# Substitutions in a minibinder against a fructose-family PTS subunit IIA

A phenylalanine on one of the target's helices is the landmark of this site, and the starting design, an 89-residue minibinder, gathers side chains from two helices around it. The target is the PTS system fructose subfamily transporter subunit IIA from Lactobacillaceae.

Target sequence: MKRAFLVITHGDMGVETVKSMELLMGPQENVKALGLHPGESVDDLRTKVYDILQANEADYDETVLLVDLLGGSPSNVSLSTLAKYHDMKIVTGLSLPLLVNILNFSEAEDNTEKLITDSIGVATEGMKLIDKNFLHQS

Starting binder: SAMHVIRKYLNYVRPVVRQIKEGLRRAVRNGDLTPEEARNAYGNIIRLQFDKQFPQLRRLLRILARKEGRSARELIRIFERRAARIINN

This is the structural model for those sequences.
């Protein structure tokens, strides 16, 4: 499976998350990010998203969307793509561990739903409360 | 290929583990942690960092081995030996 990824967030969160991912994994040619800033048009964001999705059809079997908040404008624009793209998958709650895990295993896992659900599991299990007991033997 | 997946993942693991080791070594040098506290923290971090990722990779290596007509056990052994070298070195 050859996948592209499009990260869509409020502000620069997505762009900076991609930069942080590249510090760990090196450049990833199949990853793009779009941000929505105060005063910017949601309709312009929608147009940019659809342009990228259409351009990706030439080189990729699918594009997976990653967004910051369920219910925000990035997520709502992404939801509109479900009507146009039969097998579209959208992941909410973007984080560095989520993005890295998806990218590490995307080429090996042909089942997109399984790739995403496993990566959500890795990301959420990696969210730990650390306190002084962490310094003691378990 | 299965070997490509192993190398790609280990190229991610190596800098992550290096940062963990360097941070804990600095904490011991600065007197912030005892060597025992640093060893315990290291074990806890490695377990929590990779607890779900290594099983995910093992499952995918079994799938890839079947597609490629290769031994899954040997591919998993290669991955585990190389990961252990990174973690224990």

All structures and binding effects here come from computation, and none has been measured. Each mutant is built on the current lead, the best design up to that point, and compared with it. Substitutions are always in the binder.

## Q53R/L57F

Both positions lie on binder helix 2, where Q53 rests against target V122 and L57 against that phenylalanine, target F105. Predicted binding is reduced, and the starting design remains the current lead.

The mutant cannot be placed reliably on the target, so there are no new contacts to read. Both replacements are larger and may crowd the interface, but either could be responsible.

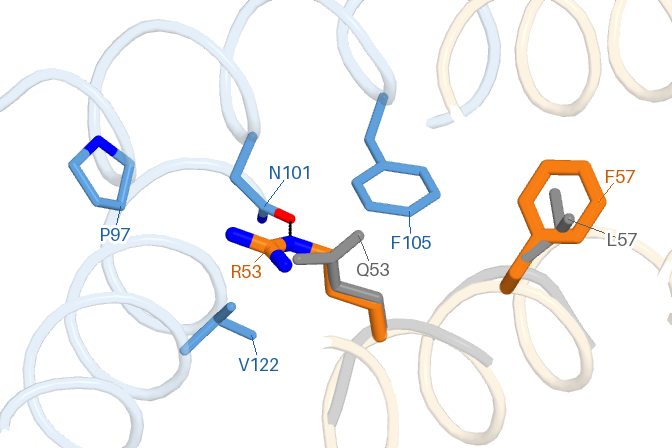
Q53R/L57F near target N101, F105 and V122, with old side chains in gray, new ones in orange and target residues in blue. Dashes in these pictures mark polar contacts in a single prediction; the text goes by what most predictions agree on, which may be fewer bonds.

## Y12L/K52R

On binder helix 1, Y12 lies across target L24, V100 and N104, while K52 on helix 2 touches target V122 and E125. This mutant is less likely to bind, by the model, and is dropped.

Its bound position is also uncertain. Leucine may cover the patch less well than a broad aromatic ring, although the arginine could contribute too.

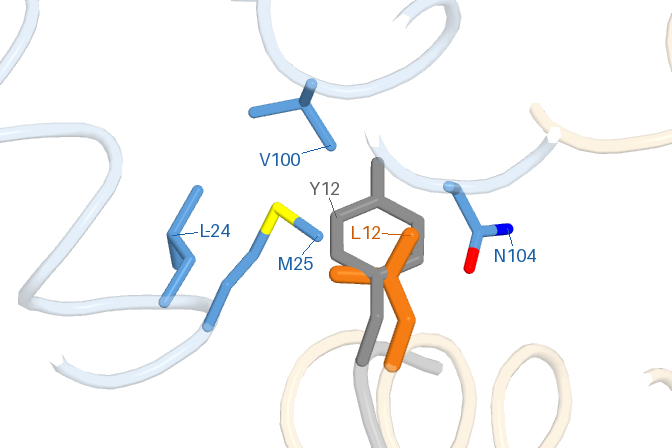
Y12L beside target L24, M25, V100 and N104.

## P15V/N40H/Q56M

Binder P15, in helix 1, only grazes target L24. In helix 2, N40 touches target H136 and Q137, and Q56 hydrogen-bonds to target N101 while leaning on F105. The modelled interface improves, and all three substitutions enter the current lead.

V15 now sits firmly against target L24, and H40 against target H136. M56 gives up the hydrogen bond and lies along target F105 and D118. Nearby, binder N44 gains a hydrogen bond to the backbone of target Q137, E37 reaches target H136, and L48 shifts from target F134 to G126. Removing a helical proline and adding nonpolar surface beside F105 are both plausible benefits, but this mutant cannot separate them.

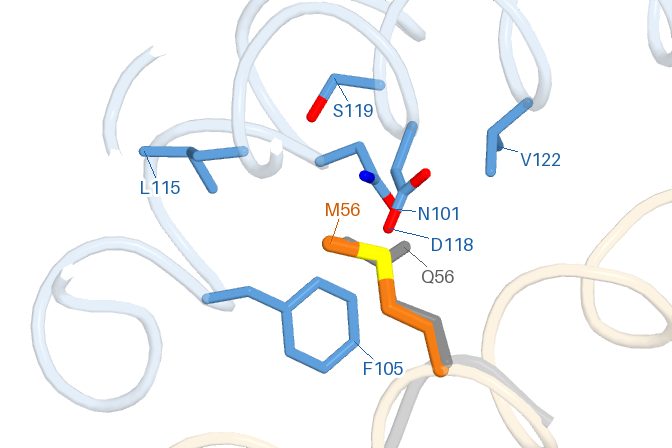
Q56M among target N101, F105, D118 and V122.

## K52A/M56Q/L57M

In the current lead, K52 forms a salt bridge with target E125, M56 touches target F105 and D118, and L57 also meets F105. Predicted binding is essentially unchanged, so the set is not kept.

A52 fits against target V122 and E125, Q56 recovers its bond to target N101, and M57 stays on F105. Binder N44 loses its bond to target Q137. A flat result like this can mean neutral substitutions or effects that cancel.

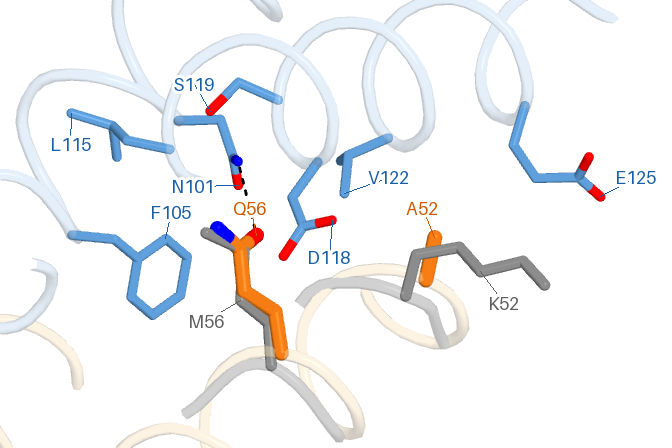
M56Q and K52A with target N101, F105, V122 and E125.

## H40R

Binder H40 rests on H136, near the target's C-terminus. With arginine here, predicted affinity stays about level, and the current lead keeps histidine.

R40 spans target L135 and H136, but binder E37, A41 and L48 lose contacts with target L135, F134 and G126, respectively. The longer reach may simply trade one contact for others.

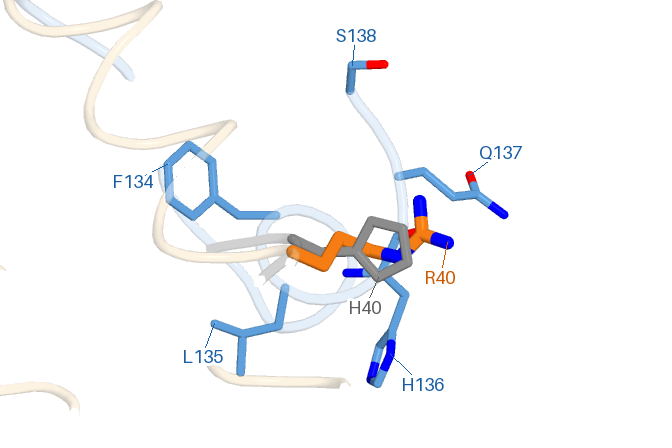
H40R alongside target residues F134 through S138.

## D32E/K52A

D32 sits in a binder loop with no lasting target contact, and K52 pairs with target E125. The combination is computed to be favorable and becomes the current lead.

E32 remains off the interface. A52 gives up the salt bridge and settles against target V122 and E125. Exposed salt bridges often contribute little because water competes for the charges, and alanine is compact and favors helices. That makes K52A a reasonable explanation, though it is never tested alone and its earlier combination brought no gain.

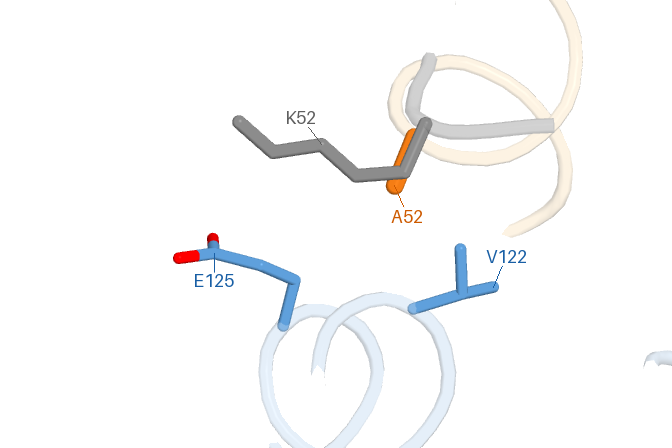
K52A facing target V122 and E125.

## I63G

I63, on binder helix 2, has no persistent contact with the target. Predicted affinity increases, and G63 is carried forward.

Glycine makes no steady contact either, so the contacts do not explain the gain. It belongs to this substitution alone, but since glycine usually destabilizes helices, I would not turn it into a rule.

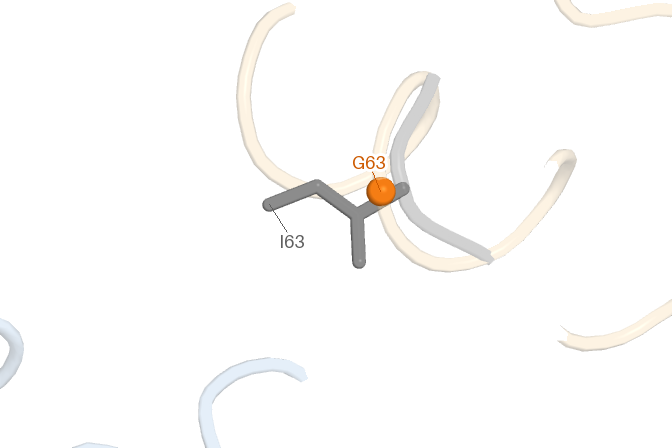
I63G, with no target residue close enough to draw.

## E36R

This charge reversal on binder helix 2 replaces a glutamate that does not engage the target. The model finds binding about as likely as before, and E36 stays.

R36 finds no target partner, which probably explains why its charge matters so little.

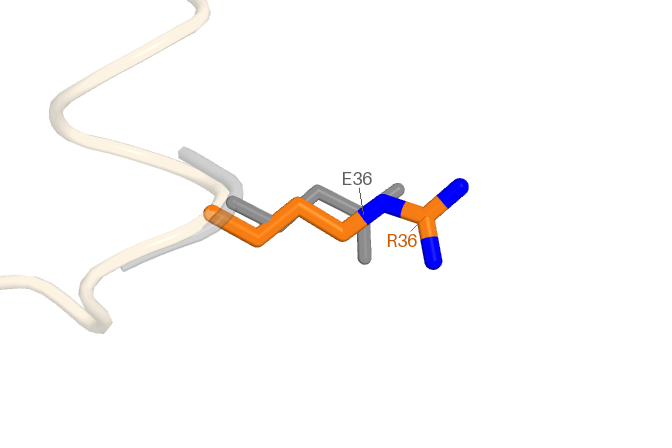
E36R, with no target residue within drawing range.

## H40R/P55K

In the current lead, H40 touches target H136 and Q137 and hydrogen-bonds to the Q137 backbone. P55, within binder helix 2, makes no regular target contact. Predicted binding is improved, and both substitutions join the current lead.

R40 only brushes target L135 and Q137, K55 has no steady partner, and binder L48 loses target G126, so added contacts are not the explanation. H40R alone was neutral in an earlier background, which points tentatively to P55K. Replacing proline restores a backbone NH and may steady the helix next to binder M56 and L57.

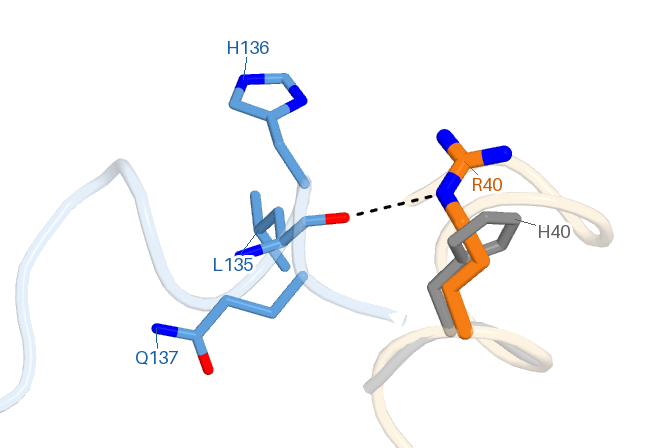
H40R near target L135, H136 and Q137.

## Y9L/A41N

Y9 on binder helix 1 lies against target N104 and F105, while A41 on helix 2 has only glancing contact with target F134 and L135. The modelled interface deteriorates, and neither substitution is kept.

L9 and N41 retain the same neighbors, but binder Y12 loses contact with target N104. Leucine may support this aromatic cluster less well, or polar asparagine may be a poor fit beside nonpolar target residues.

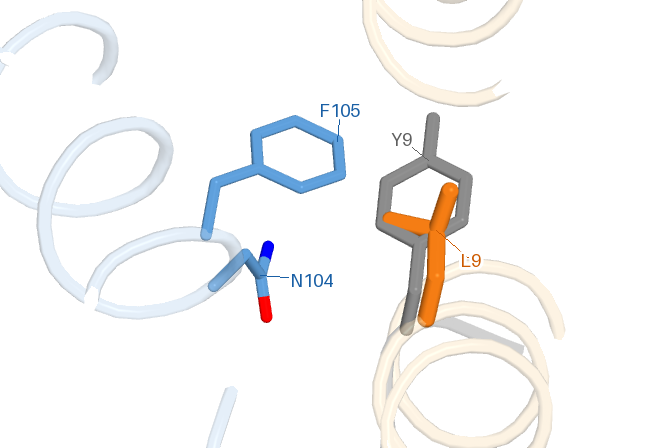
Y9L next to target N104 and F105.

## G43R

G43 lies in binder helix 2 without a stable target contact. Predicted binding is effectively unchanged, so the current lead stands.

R43 does not engage the target either, and its bulk and charge presumably sit in solvent.

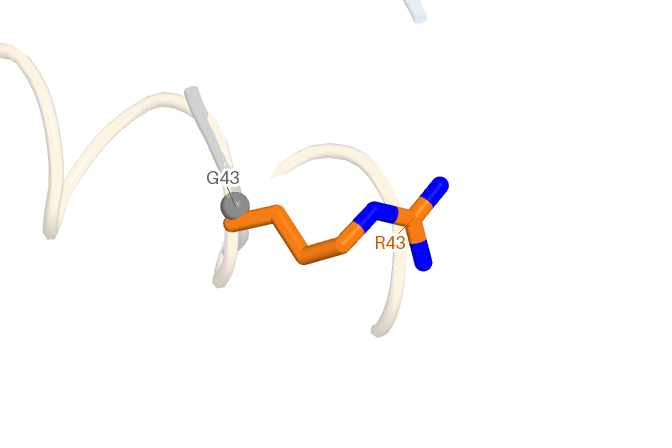
G43R, with no target residue near enough to show.

## Q19R/N44M/L60Y

Q19 on binder helix 1 skims target L24. On helix 2, N44 hydrogen-bonds to the backbone of target F134 and Q137, and L60 nestles against target F105, A108 and E109. Together the substitutions are computed to be about neutral and are left behind.

R19 lightly touches target L23 and L24. M44 exchanges the hydrogen bonds for packing against target F134 and L135, and binder I45 loses F134. Y60 keeps leucine's contacts and adds a hydrogen bond to target D118. A gain at 60 could be offsetting a loss at 44, or both could be minor.

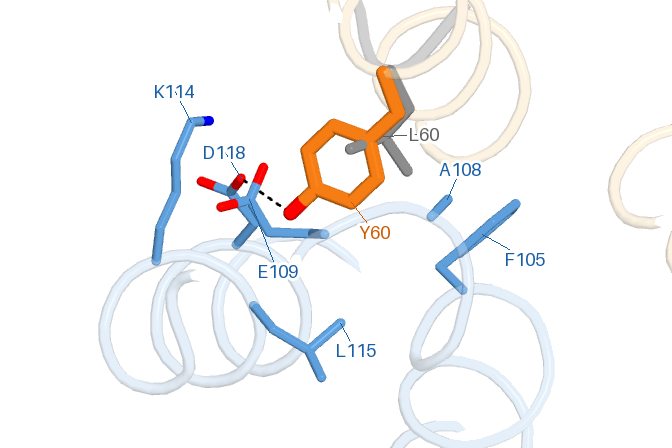
L60Y among target F105, A108, E109 and D118.

## L33S/N44T/R47P

Binder loop residue L33 just reaches target L135, and R47 on helix 2 just reaches target S138. N44 holds the backbone of target F134 and Q137. Predicted affinity hardly moves, and the current lead is retained.

S33 and P47 have no lasting contacts, while T44 touches target F134 without the hydrogen bonds. Binder I45 and L48 lose target F134 and K128, respectively. Tolerance of all this, including a helical proline, suggests that this end of the interface contributes only modestly.

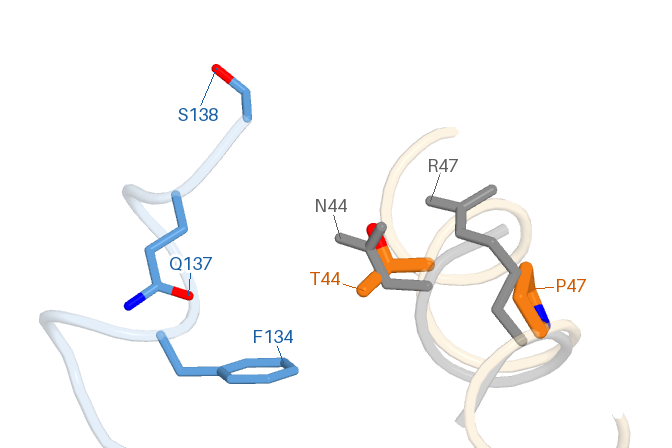
N44T/R47P near target F134, Q137 and S138.

## L60K/L64A

These leucines lie a turn apart on binder helix 2, with L60 against target F105, A108 and E109, and L64 against A108. Predicted affinity decreases sharply, and the mutant is discarded.

K60 forms salt bridges with target E109 and D118, but leaves F105 and approaches the positive target K114. A64 no longer reaches the target. Binder K8 also loses its salt bridge to target E107, although V5 now touches that residue. The new charge pairs apparently cannot repay the lost nonpolar packing, with each substitution's share unresolved.

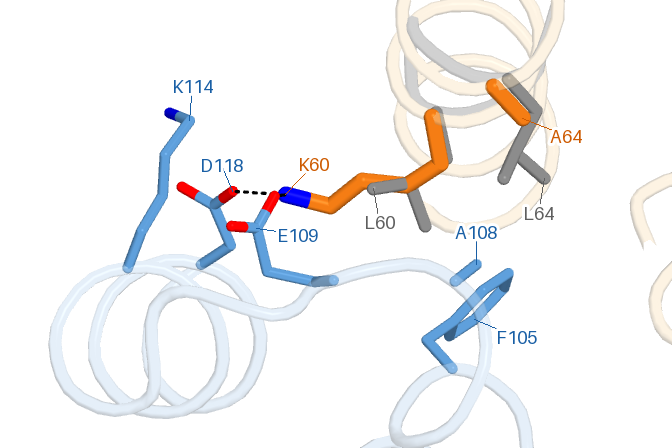
L60K/L64A with target F105, A108, E109, K114 and D118.

## L60M

Here only binder L60 changes, at its place against target F105, A108 and E109. The substitution is computed to be unfavorable, so leucine stays.

M60 keeps target F105 and A108 but loses E109. Hydrophobicity alone seems insufficient, and branched leucine probably fills this spot better than flexible methionine.

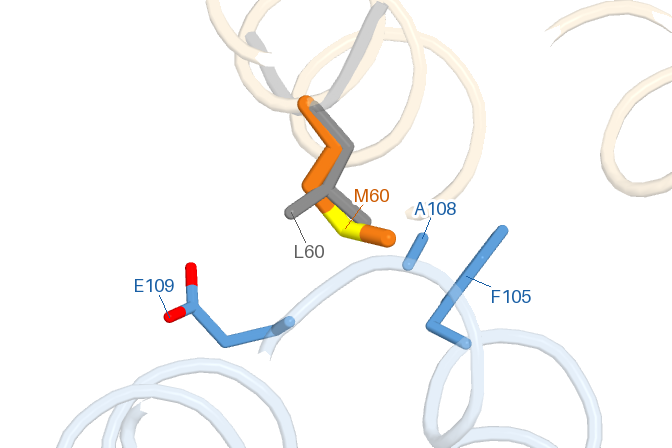
L60M against target F105, A108 and E109.

## Y12F/M56Q

Binder Y12 covers target L24, V100 and N104, and M56 now touches target F105, D118 and V122. Predicted binding is reduced, leaving the current lead in place.

F12 keeps the same partners. Q56 hydrogen-bonds to target N101 and retains F105 and V122, but loses D118. A preference for methionine fits the earlier gain with Q56M, and fits the neutral K52A/M56Q/L57M if its other substitutions compensated. Still, the missing tyrosine hydroxyl could also matter.

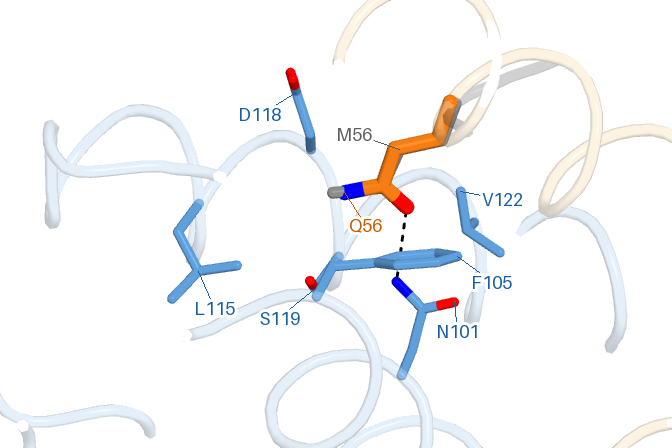
M56Q among target N101, F105, D118 and V122.

## P15V/D32E/N40R/K52A/P55K/Q56M/I63G together

The best design overall is the one reached with H40R/P55K, and it carries these seven substitutions relative to the start. Its predicted binding is greatly improved, and its interface is modelled with confidence.

Final binder: SAMHVIRKYLNYVRVVVRQIKEGLRRAVRNGELTPEEARRAYGNIIRLQFDAQFKMLRRLLRGLARKEGRSARELIRIFERRAARIINN

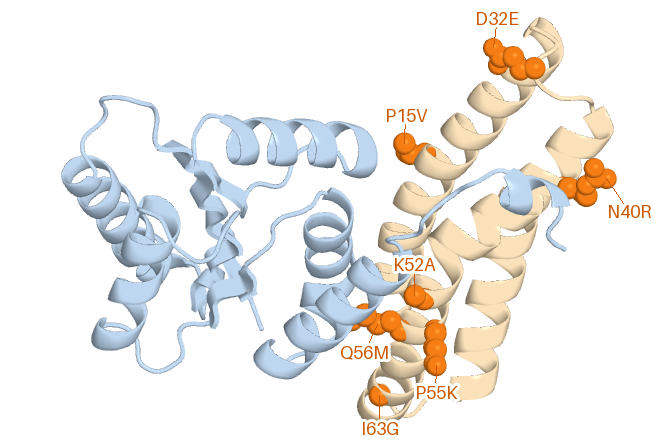
The final complex, with the target in pale blue, the binder in pale orange and side chains that differ from the start as orange spheres.

## What this target wants from a binder

The predictions favor close, mostly nonpolar packing around target F105 and A108, supplied by binder V5, Y9, M56, L57, L60 and L64. Position 60 has the clearest evidence: leucine is preferred to methionine, while tyrosine is tolerated in one combination. On helix 1, the favored designs keep tyrosines at 9 and 12, with V15 beside target L24. On helix 2 they have a small residue at 52, methionine at 56 and no proline at 55, though these all arrived with other substitutions. G63 helps for reasons the contacts do not reveal.

Polar contacts surround this core: binder H4 and K8 meet target E107, R59 pairs with target D118, and K67 with target D110. None of these binder residues is varied, so their value is untested. Binder N44 bonds to the target's C-terminal backbone, but that region accepts substantial change, and arginine at noncontacting positions 36 or 43 adds nothing evident.

The predictions argue most strongly against trading the leucines at 60 and 64 for a charged and a small residue. They also disfavor the combinations that replace either interface tyrosine or enlarge positions 53 and 57 together. At this site, a new salt bridge or hydrogen bond is not expected to make up for poorer packing around target F105.